Client: The site on this Fibrella glyoxalase mixes aromatic and aliphatic side chains with charged ones, mostly lysine and arginine. How can a minibinder cover the greasy surface while accommodating the charges?

The target is: MMHDTSQNRDEGLLALRPEVATEPTTSNPAEAFQNGTLRPILKLQNELVLGLFRDYLTKRKQLGLEGRFARLPRPEQEAYIDHSVRTDQKFKNLLVGVVIGQFTTGEWTAFRIDEAELTRRTVQLIVQRLCSQIDLLVH

The 75-residue starting binder is: QTFAEVLAELIALRQEYLDKVARADELRRRAGGGSREDRRELEELEDEINADGIFMIILTKRAIRVRAEELAQGQ

Structure prediction before any mutation:
């Protein structure tokens, strides 16, 4: 019986969330949202985020033996990821949308209260996650 | 890698960038907005131009770091 798709959607979204490493308890609401909402969603969306960035690199001819990204030393690959995500607003908004799309109604309400800070934290976590998995991007 | 080698790479990248910008400008000037193939090429060039811009930032930072290291070593 599927009478309330909004409640069913929220329950389904939460059921998909993987377990993540326990973070210390915090009184900072933005950090609590980061640990309770953003980290589980980014783990859930990991393969999609990798695929989107790999597609981003492919369209710019940055992969393969002749691709400049693939030939950079690791610290400069990390700098490229950071610059790409932070300065390409269209791509940044796409990646942030992938995360927001997994929010329950309550999570969206909480996000709106501190949207600028929580967007910044979302971008930071995306960059960190991509940088930690560069081998999966270039292979 | 020496400062001179990094600078040579940066100069070459800048030329590639400028060539792509010139081609993109040519495609934008075509009467009637160009063909579907022209629009695809323009989109690809715009992506590559963006990437080249980021790489120029990366290579500029590398050049600065390498030169500072050479000066510290008395070169």
């Amino acid at each position: 019986m599927m009478h309330d798709t909004s409640q069913n959607r929220d329950e389904g979204l939460l059921a998909l969330r993987p377990e993540v490493a326990t973070e210390p308890t915090t009184s900072n609401p933005a950090e609590a949202f980061q640990n309770g909402t953003l980290r589980p969603i980014l783990k859930l969306q990991n393969e999609l985020v990798l695929g989107l960035f790999r597609d981003y690199l492919t369209k710019r001819k940055q992969l393969g033996l002749e691709g400049r990204f693939a030939r950079l030393p690791r610290p400069e690959q990390e700098a490229y990821i950071d610059h790409s995500v932070r300065t390409d607003q269209k791509f940044k908004n796409l990646l942030v949308g992938v995360v927001i799309g997994q929010f329950t109604t309550g999570e969206w309400t909480a996000f709106r209260i501190d949207e600028a800070e929580l967007t910044r934290r979302t971008v930071q976590l995306i960059v960190q996650r991509l940088c930690s998995q560069i081998d999966l991007l270039v292979h | 890698q020496t400062f001179a080698e990094v600078l040579a790479e940066l100069i070459a990248l800048r030329q590639e960038y400028l060539d792509k910008v010139a081609r993109a400008d040519e495609l934008r000037r075509r009467a009637g907005g160009g063909s579907r193939e022209d629009r695809r090429e323009l989109e690809e060039l715009e992506d590559e131009i963006n990437a080249d811009g980021i790489f120029m930032i990366i290579l500029t930072k590398r050049a600065i770091r390498v030169r500072a290291e050479e000066l510290a070593q008395g070169q």

Consultant: It approaches mainly through its second helix. Every structure here is a computed model, and every outcome a prediction drawn from such models, with nothing measured.

Client: The first step changes binder Ile54 to Thr, Ile58 to Lys and Arg62 to Asn. What happens?

Consultant: This is expected to hurt badly. The isoleucines originally cover target Glu76, Tyr80, His83 and Ser84, while Arg62 pairs with target Glu76. The variant has no reliable placement, plausibly because it gives up both nonpolar packing and a salt bridge.

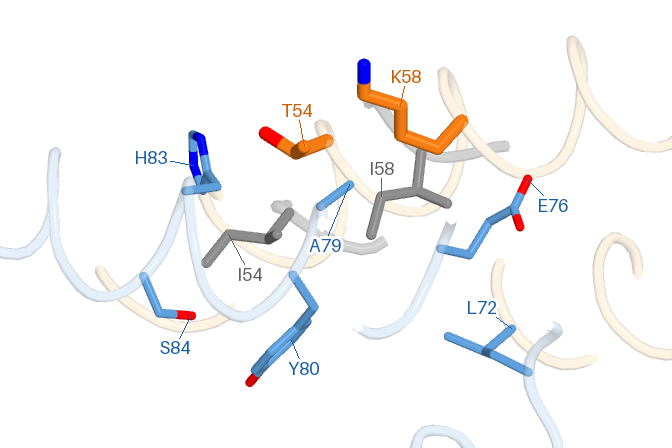
Ile54 to Thr and Ile58 to Lys, with old side chains gray, new ones orange and target residues, including Glu76, Tyr80 and His83, blue. These views use one predicted model apiece and draw its polar contacts as dashes; some don't hold up in repeat predictions, and the text doesn't count them.

Client: What about Glu48 to Phe, Ile57 to Gln and Arg62 to Lys?

Consultant: Expect a much weaker binder than the start. The original residues meet target Lys61, His83 and Glu76, respectively. With the new arrangement uncertain, no single mutation can be blamed.

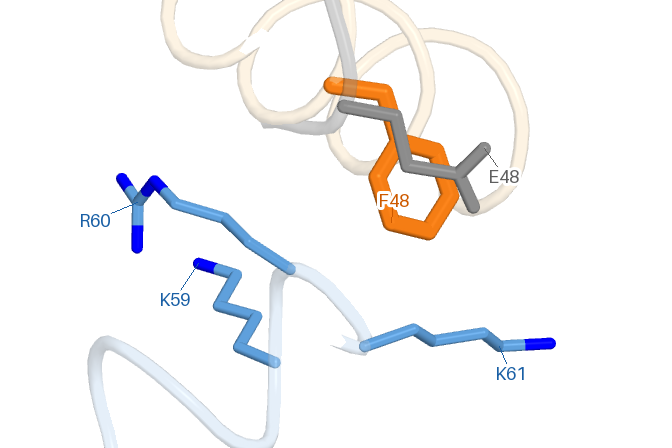
Glu48 to Phe beside target Lys59, Arg60 and Lys61.

Client: And Phe55 to Gln alone?

Consultant: It is expected to hurt greatly. The ring nestles among target Gln62, Arg68, Phe69, Leu72 and Tyr80. Glutamine yields no convincing complex, suggesting that a polar amide suits this largely greasy pocket poorly.

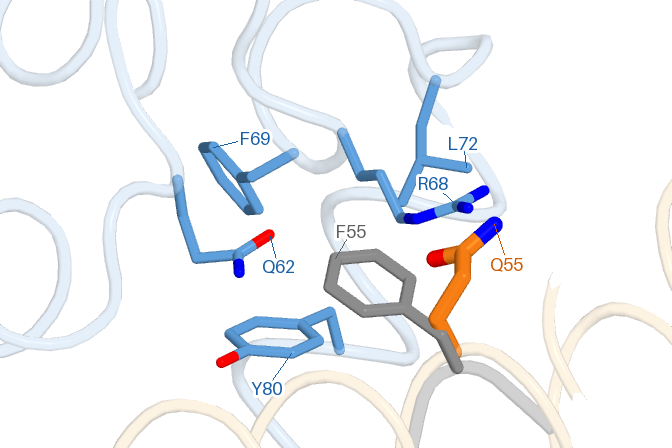
Phe55 to Gln, overlaid on the earlier pose, among target Phe69, Leu72 and Tyr80.

Client: Glu16 to Tyr, Ala51 to His and Arg62 to Thr?

Consultant: A far weaker binder is expected. The mutations remove salt bridges to target Arg68 and Glu76, and histidine may crowd target Arg60 and Gln62, where alanine fits. No dependable pose confirms that.

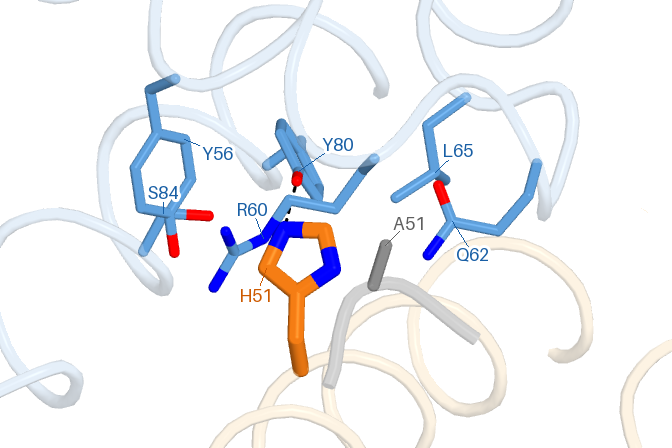
Ala51 to His near target Arg60, Gln62 and Tyr80.

Client: Asp47 to Tyr, Asn50 to Ser and Lys61 to Glu?

Consultant: Together they are expected to help, and this becomes the current lead. Tyr47 trades a salt bridge with target Arg60 for packing against target Lys59 and Arg60. Position 50 switches its hydrogen bond from target Tyr56 to Arg60. Glu61 hydrogen-bonds to target His83, which lysine only grazes. These gains apparently outweigh the additional loss of salt bridges from binder Glu16 and Glu48.

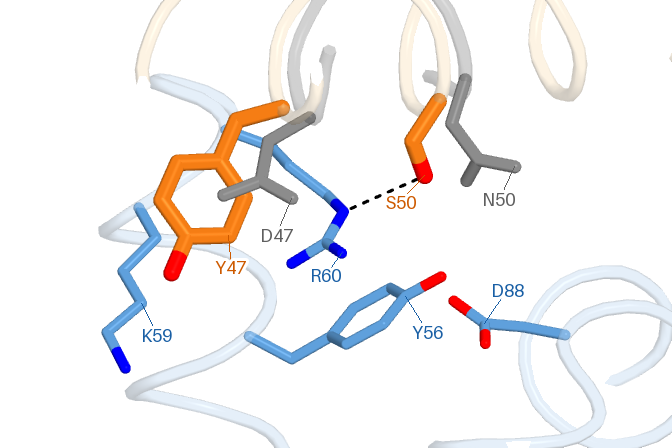
Asn50 to Ser and Asp47 to Tyr near target Tyr56, Lys59 and Arg60.

Client: From there, Ala51 to Gly, Ile58 to Val and Arg62 to Phe?

Consultant: This is expected to be a stronger binder, and all three carry forward. Alanine's contact with target Arg60 gives way to a backbone hydrogen bond with target Gln62, perhaps because glycine allows a closer approach. Val58 keeps isoleucine's partners, and Phe62 replaces a salt bridge to target Glu76 with packing against target Pro73 and Glu76. The first helix also engages target Arg68 and Arg71.

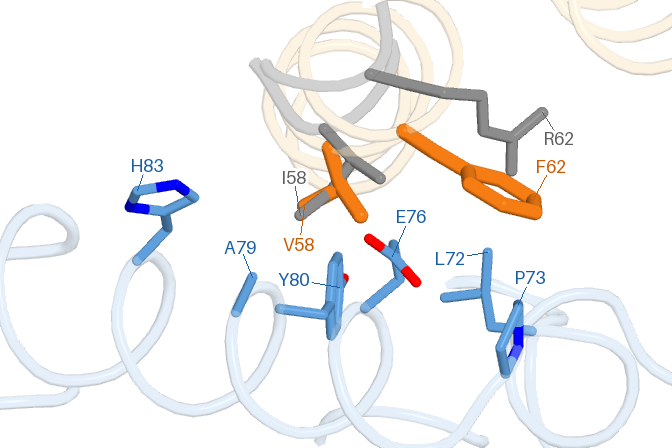
Ile58 to Val and Arg62 to Phe near target Pro73, Glu76 and Tyr80.

Client: How about Val58 to Lys, Phe62 to Tyr and Arg65 to Ile?

Consultant: They are expected to hurt severely, leaving no trustworthy pose. Lysine may bury a charge where valine meets target Ala79 and Tyr80, and isoleucine cannot keep Arg65's salt bridge to target Glu76.

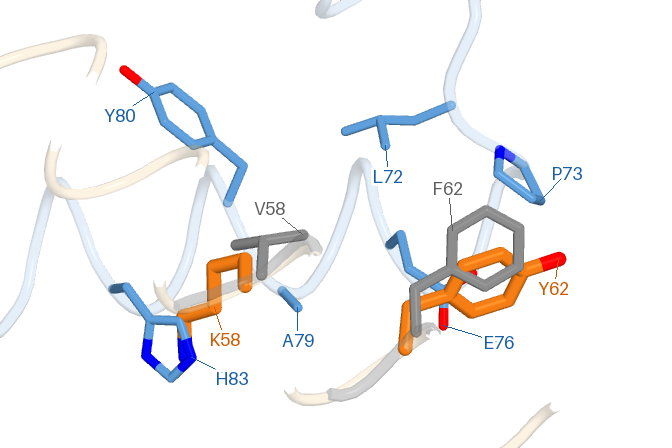
Val58 to Lys and Phe62 to Tyr, overlaid on the earlier pose, near target Pro73, Glu76 and Tyr80.

Client: Gly51 to Ser, Phe55 to Glu and Val58 to Phe?

Consultant: Expect a much weaker binder. Its placement is unresolved, but a charge in Phe55's greasy pocket is a likely cost, and the other mutations add bulk at the interface.

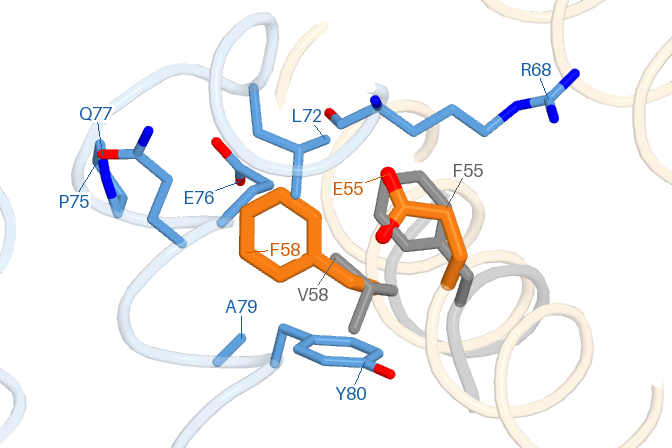
Val58 to Phe and Phe55 to Glu, overlaid on the earlier pose, near target Leu72, Glu76 and Tyr80.

Client: What does Phe55 to Val do by itself?

Consultant: It is expected to hurt. Valine still touches target Arg68 and Tyr80 but loses target Phe69 and Leu72. Being nonpolar seems insufficient without reach.

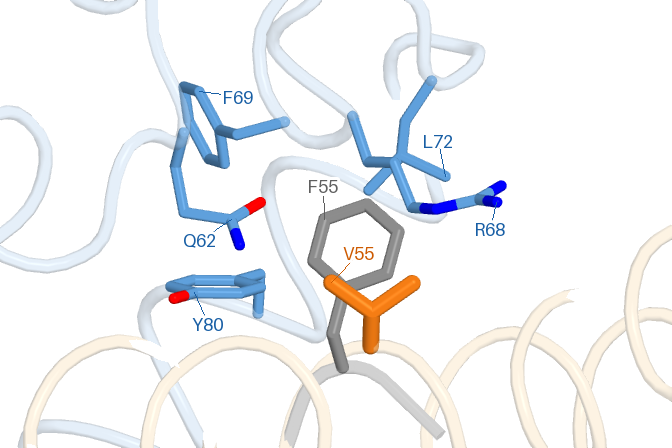
Phe55 to Val among target Arg68, Phe69, Leu72 and Tyr80.

Client: Asp52 to Leu, Val58 to Phe and Glu61 to Lys?

Consultant: This is expected to be a weaker binder than the current lead. Position 52 stays peripheral. Phe58 adds contact with target His83, but position 61 loses its hydrogen bond there, and binder Phe55 loses target Phe69. The larger ring may disturb neighboring packing.

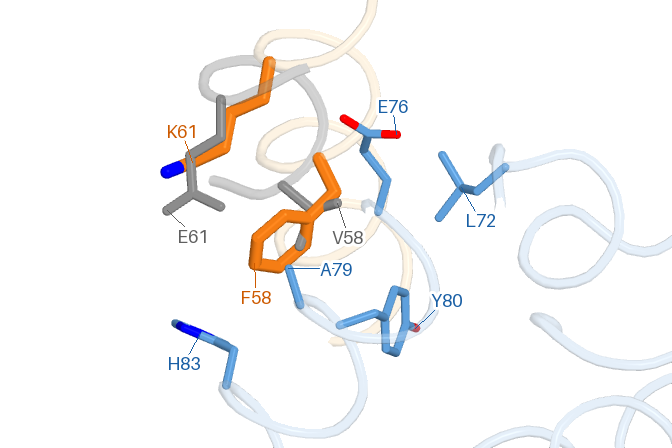
Val58 to Phe and Glu61 to Lys near target Glu76, Tyr80 and His83.

Client: Tyr47 to Asp, Gly51 to Ser and Val58 to Leu?

Consultant: The combination is expected to hurt greatly. Asp47 regains its salt bridge to target Arg60, and Ser51 hydrogen-bonds to target Gln62 and Tyr80. However, position 47 loses target Lys59, position 58 loses target Ala79, and binder Glu61 leaves target His83. These mixed changes don't readily explain so large a drop.

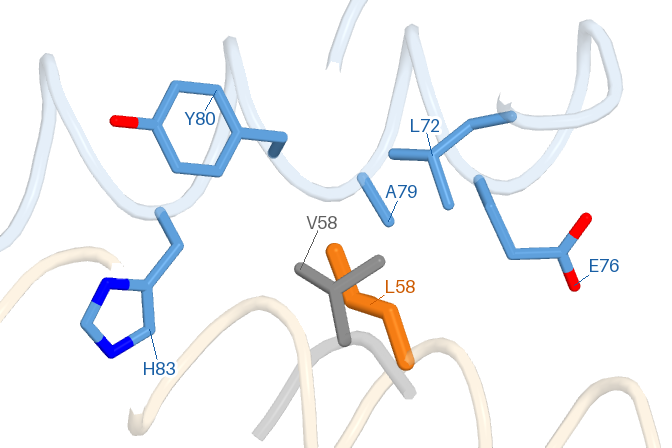
Val58 to Leu near target Glu76, Ala79 and Tyr80.

Client: And just Glu61 to Lys?

Consultant: A weaker binder is expected. Glutamate rests against target His83 and hydrogen-bonds to it, whereas lysine hardly makes contact. This isolated mutation suggests that the histidine favors an acidic partner.

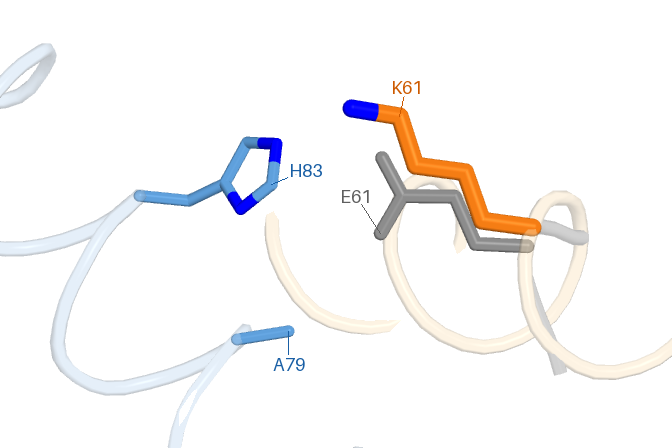
Glu61 to Lys beside target Ala79 and His83.

Client: Glu48 to Arg, Leu59 to Val and Phe62 to Val?

Consultant: This step is expected to hurt badly, and no clear binding mode emerges. Glu48 pairs with target Lys61 beside target Arg60, so arginine probably meets repulsion. Leu59 only brushes target Leu72, but shrinking Phe62 may uncover target Pro73.

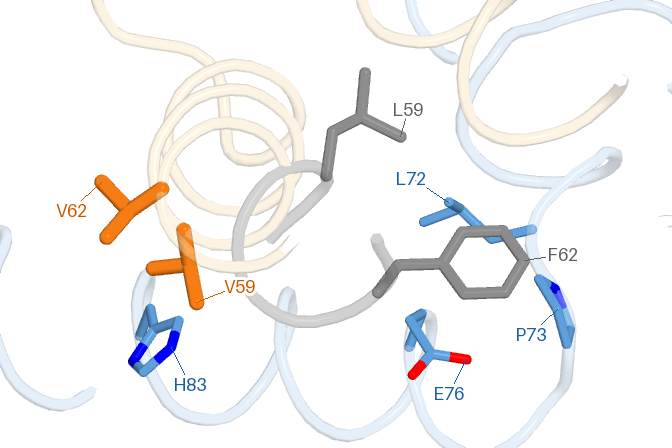
Phe62 to Val and Leu59 to Val, overlaid on the earlier pose, near target Leu72, Pro73 and Glu76.

Client: Glu16 to Gln, Leu59 to Met and Phe62 to Tyr?

Consultant: Binding is expected to stay about the same, so the current lead stands. Gln16 holds target Arg68 by a hydrogen bond instead of a salt bridge, Met59 remains marginal, and Tyr62 covers target Pro73 and Glu76 as phenylalanine does.

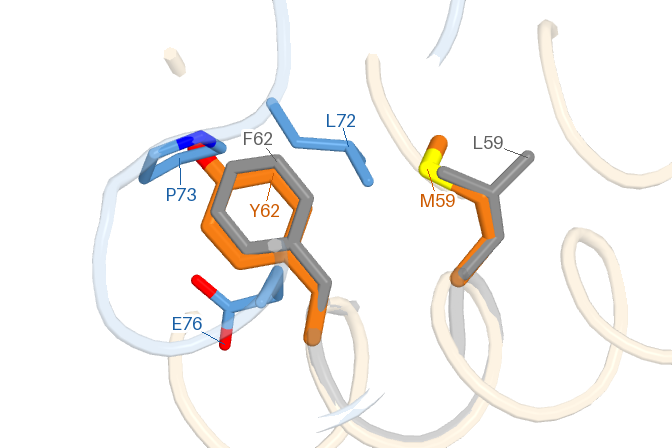
Phe62 to Tyr and Leu59 to Met near target Leu72, Pro73 and Glu76.

Client: Leu13 to Lys, Phe55 to Ile and Glu61 to Trp?

Consultant: That is expected to be a far weaker binder. The first helix loses its packing on target Arg68 and its salt bridges. Ile55, like valine, misses target Phe69 and Leu72, while Trp61 lies against target Ala79 instead of bonding to target His83.

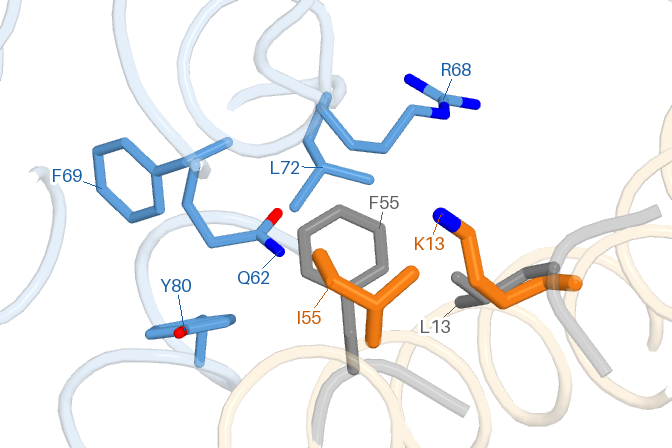
Phe55 to Ile and Leu13 to Lys near target Arg68, Phe69 and Leu72.

Client: Glu9 to Asp, Phe62 to Tyr and Arg65 to Ile?

Consultant: Expect these to hurt greatly. Asp9 and Ile65 lose the salt bridges to target Arg71 and Glu76, respectively, and Tyr62 slips off target Pro73. Since an earlier combination tolerates that tyrosine, the lost charge pairs are the likelier cause.

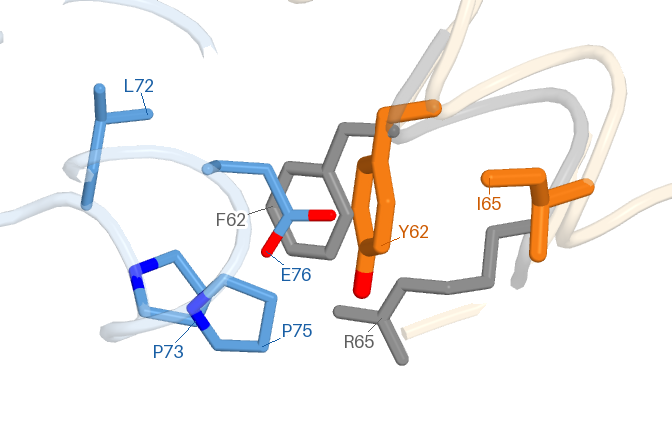
Phe62 to Tyr and Arg65 to Ile near target Pro73 and Glu76.

Client: Glu16 to Leu, Glu48 to Asp and Glu61 to His?

Consultant: A much weaker binder is expected. The glutamates engage target Arg68, Lys61 and His83, respectively, and their replacements make little or no contact. Asp48 keeps the charge yet loses the salt bridge, suggesting that length matters too.

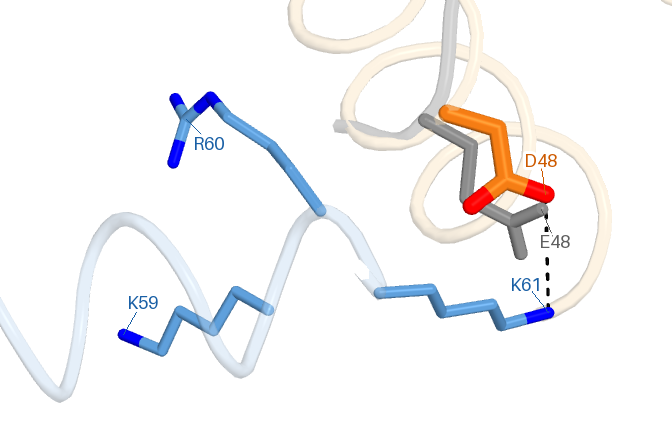
Glu48 to Asp beside target Lys59, Arg60 and Lys61.

Client: What about Phe55 to Met?

Consultant: It is expected to help, and becomes the current lead. Methionine reaches the same target residues as the ring: Arg68, Phe69, Leu72 and Tyr80. Binder Gly51's backbone hydrogen bond moves from target Gln62 to Tyr80. A flexible chain may fit more comfortably, though the contacts alone don't explain the gain.

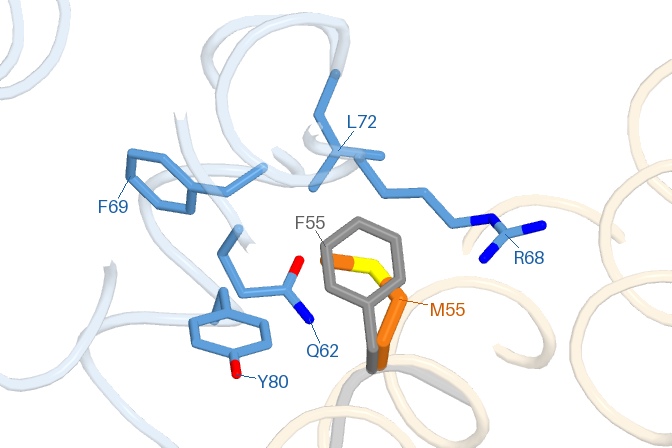
Phe55 to Met among target Arg68, Phe69, Leu72 and Tyr80.

Client: Which design comes out best overall?

Consultant: That one, which is expected to be a far stronger binder than the start. It carries Asp47 to Tyr, Asn50 to Ser, Ala51 to Gly, Phe55 to Met, Ile58 to Val, Lys61 to Glu and Arg62 to Phe.

Its sequence is: QTFAEVLAELIALRQEYLDKVARADELRRRAGGGSREDRRELEELEYEISGDGIMMIVLTEFAIRVRAEELAQGQ

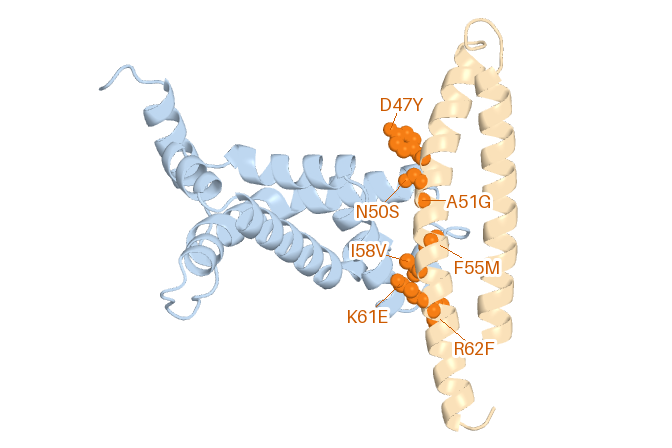
The final complex, with the target pale blue, the binder pale orange and side chains that differ from the start as orange spheres.

Client: So what does this target want from a binder?

Consultant: The predictions favor a nonpolar center with well-placed charges around it. Single mutations give the clearest lessons: binder position 55 prefers a long nonpolar side chain, best of those tried methionine, reaching target Phe69 and Leu72, and position 61 prefers glutamate over lysine beside target His83.

Combined mutations give more tentative support to binder Ile54 and Val58 against target Tyr80, an aromatic ring at 62 over target Pro73, and Tyr47, Ser50 and a small Gly51 along the same helix. Around these, the models favor binder glutamates at 9, 16 and 48 facing target Arg71, Arg68 and Lys61, and binder Arg65 facing target Glu76. They argue against polar or beta-branched residues at 55, charge or extra bulk at 58, and shortening or reversing the surrounding acidic side chains.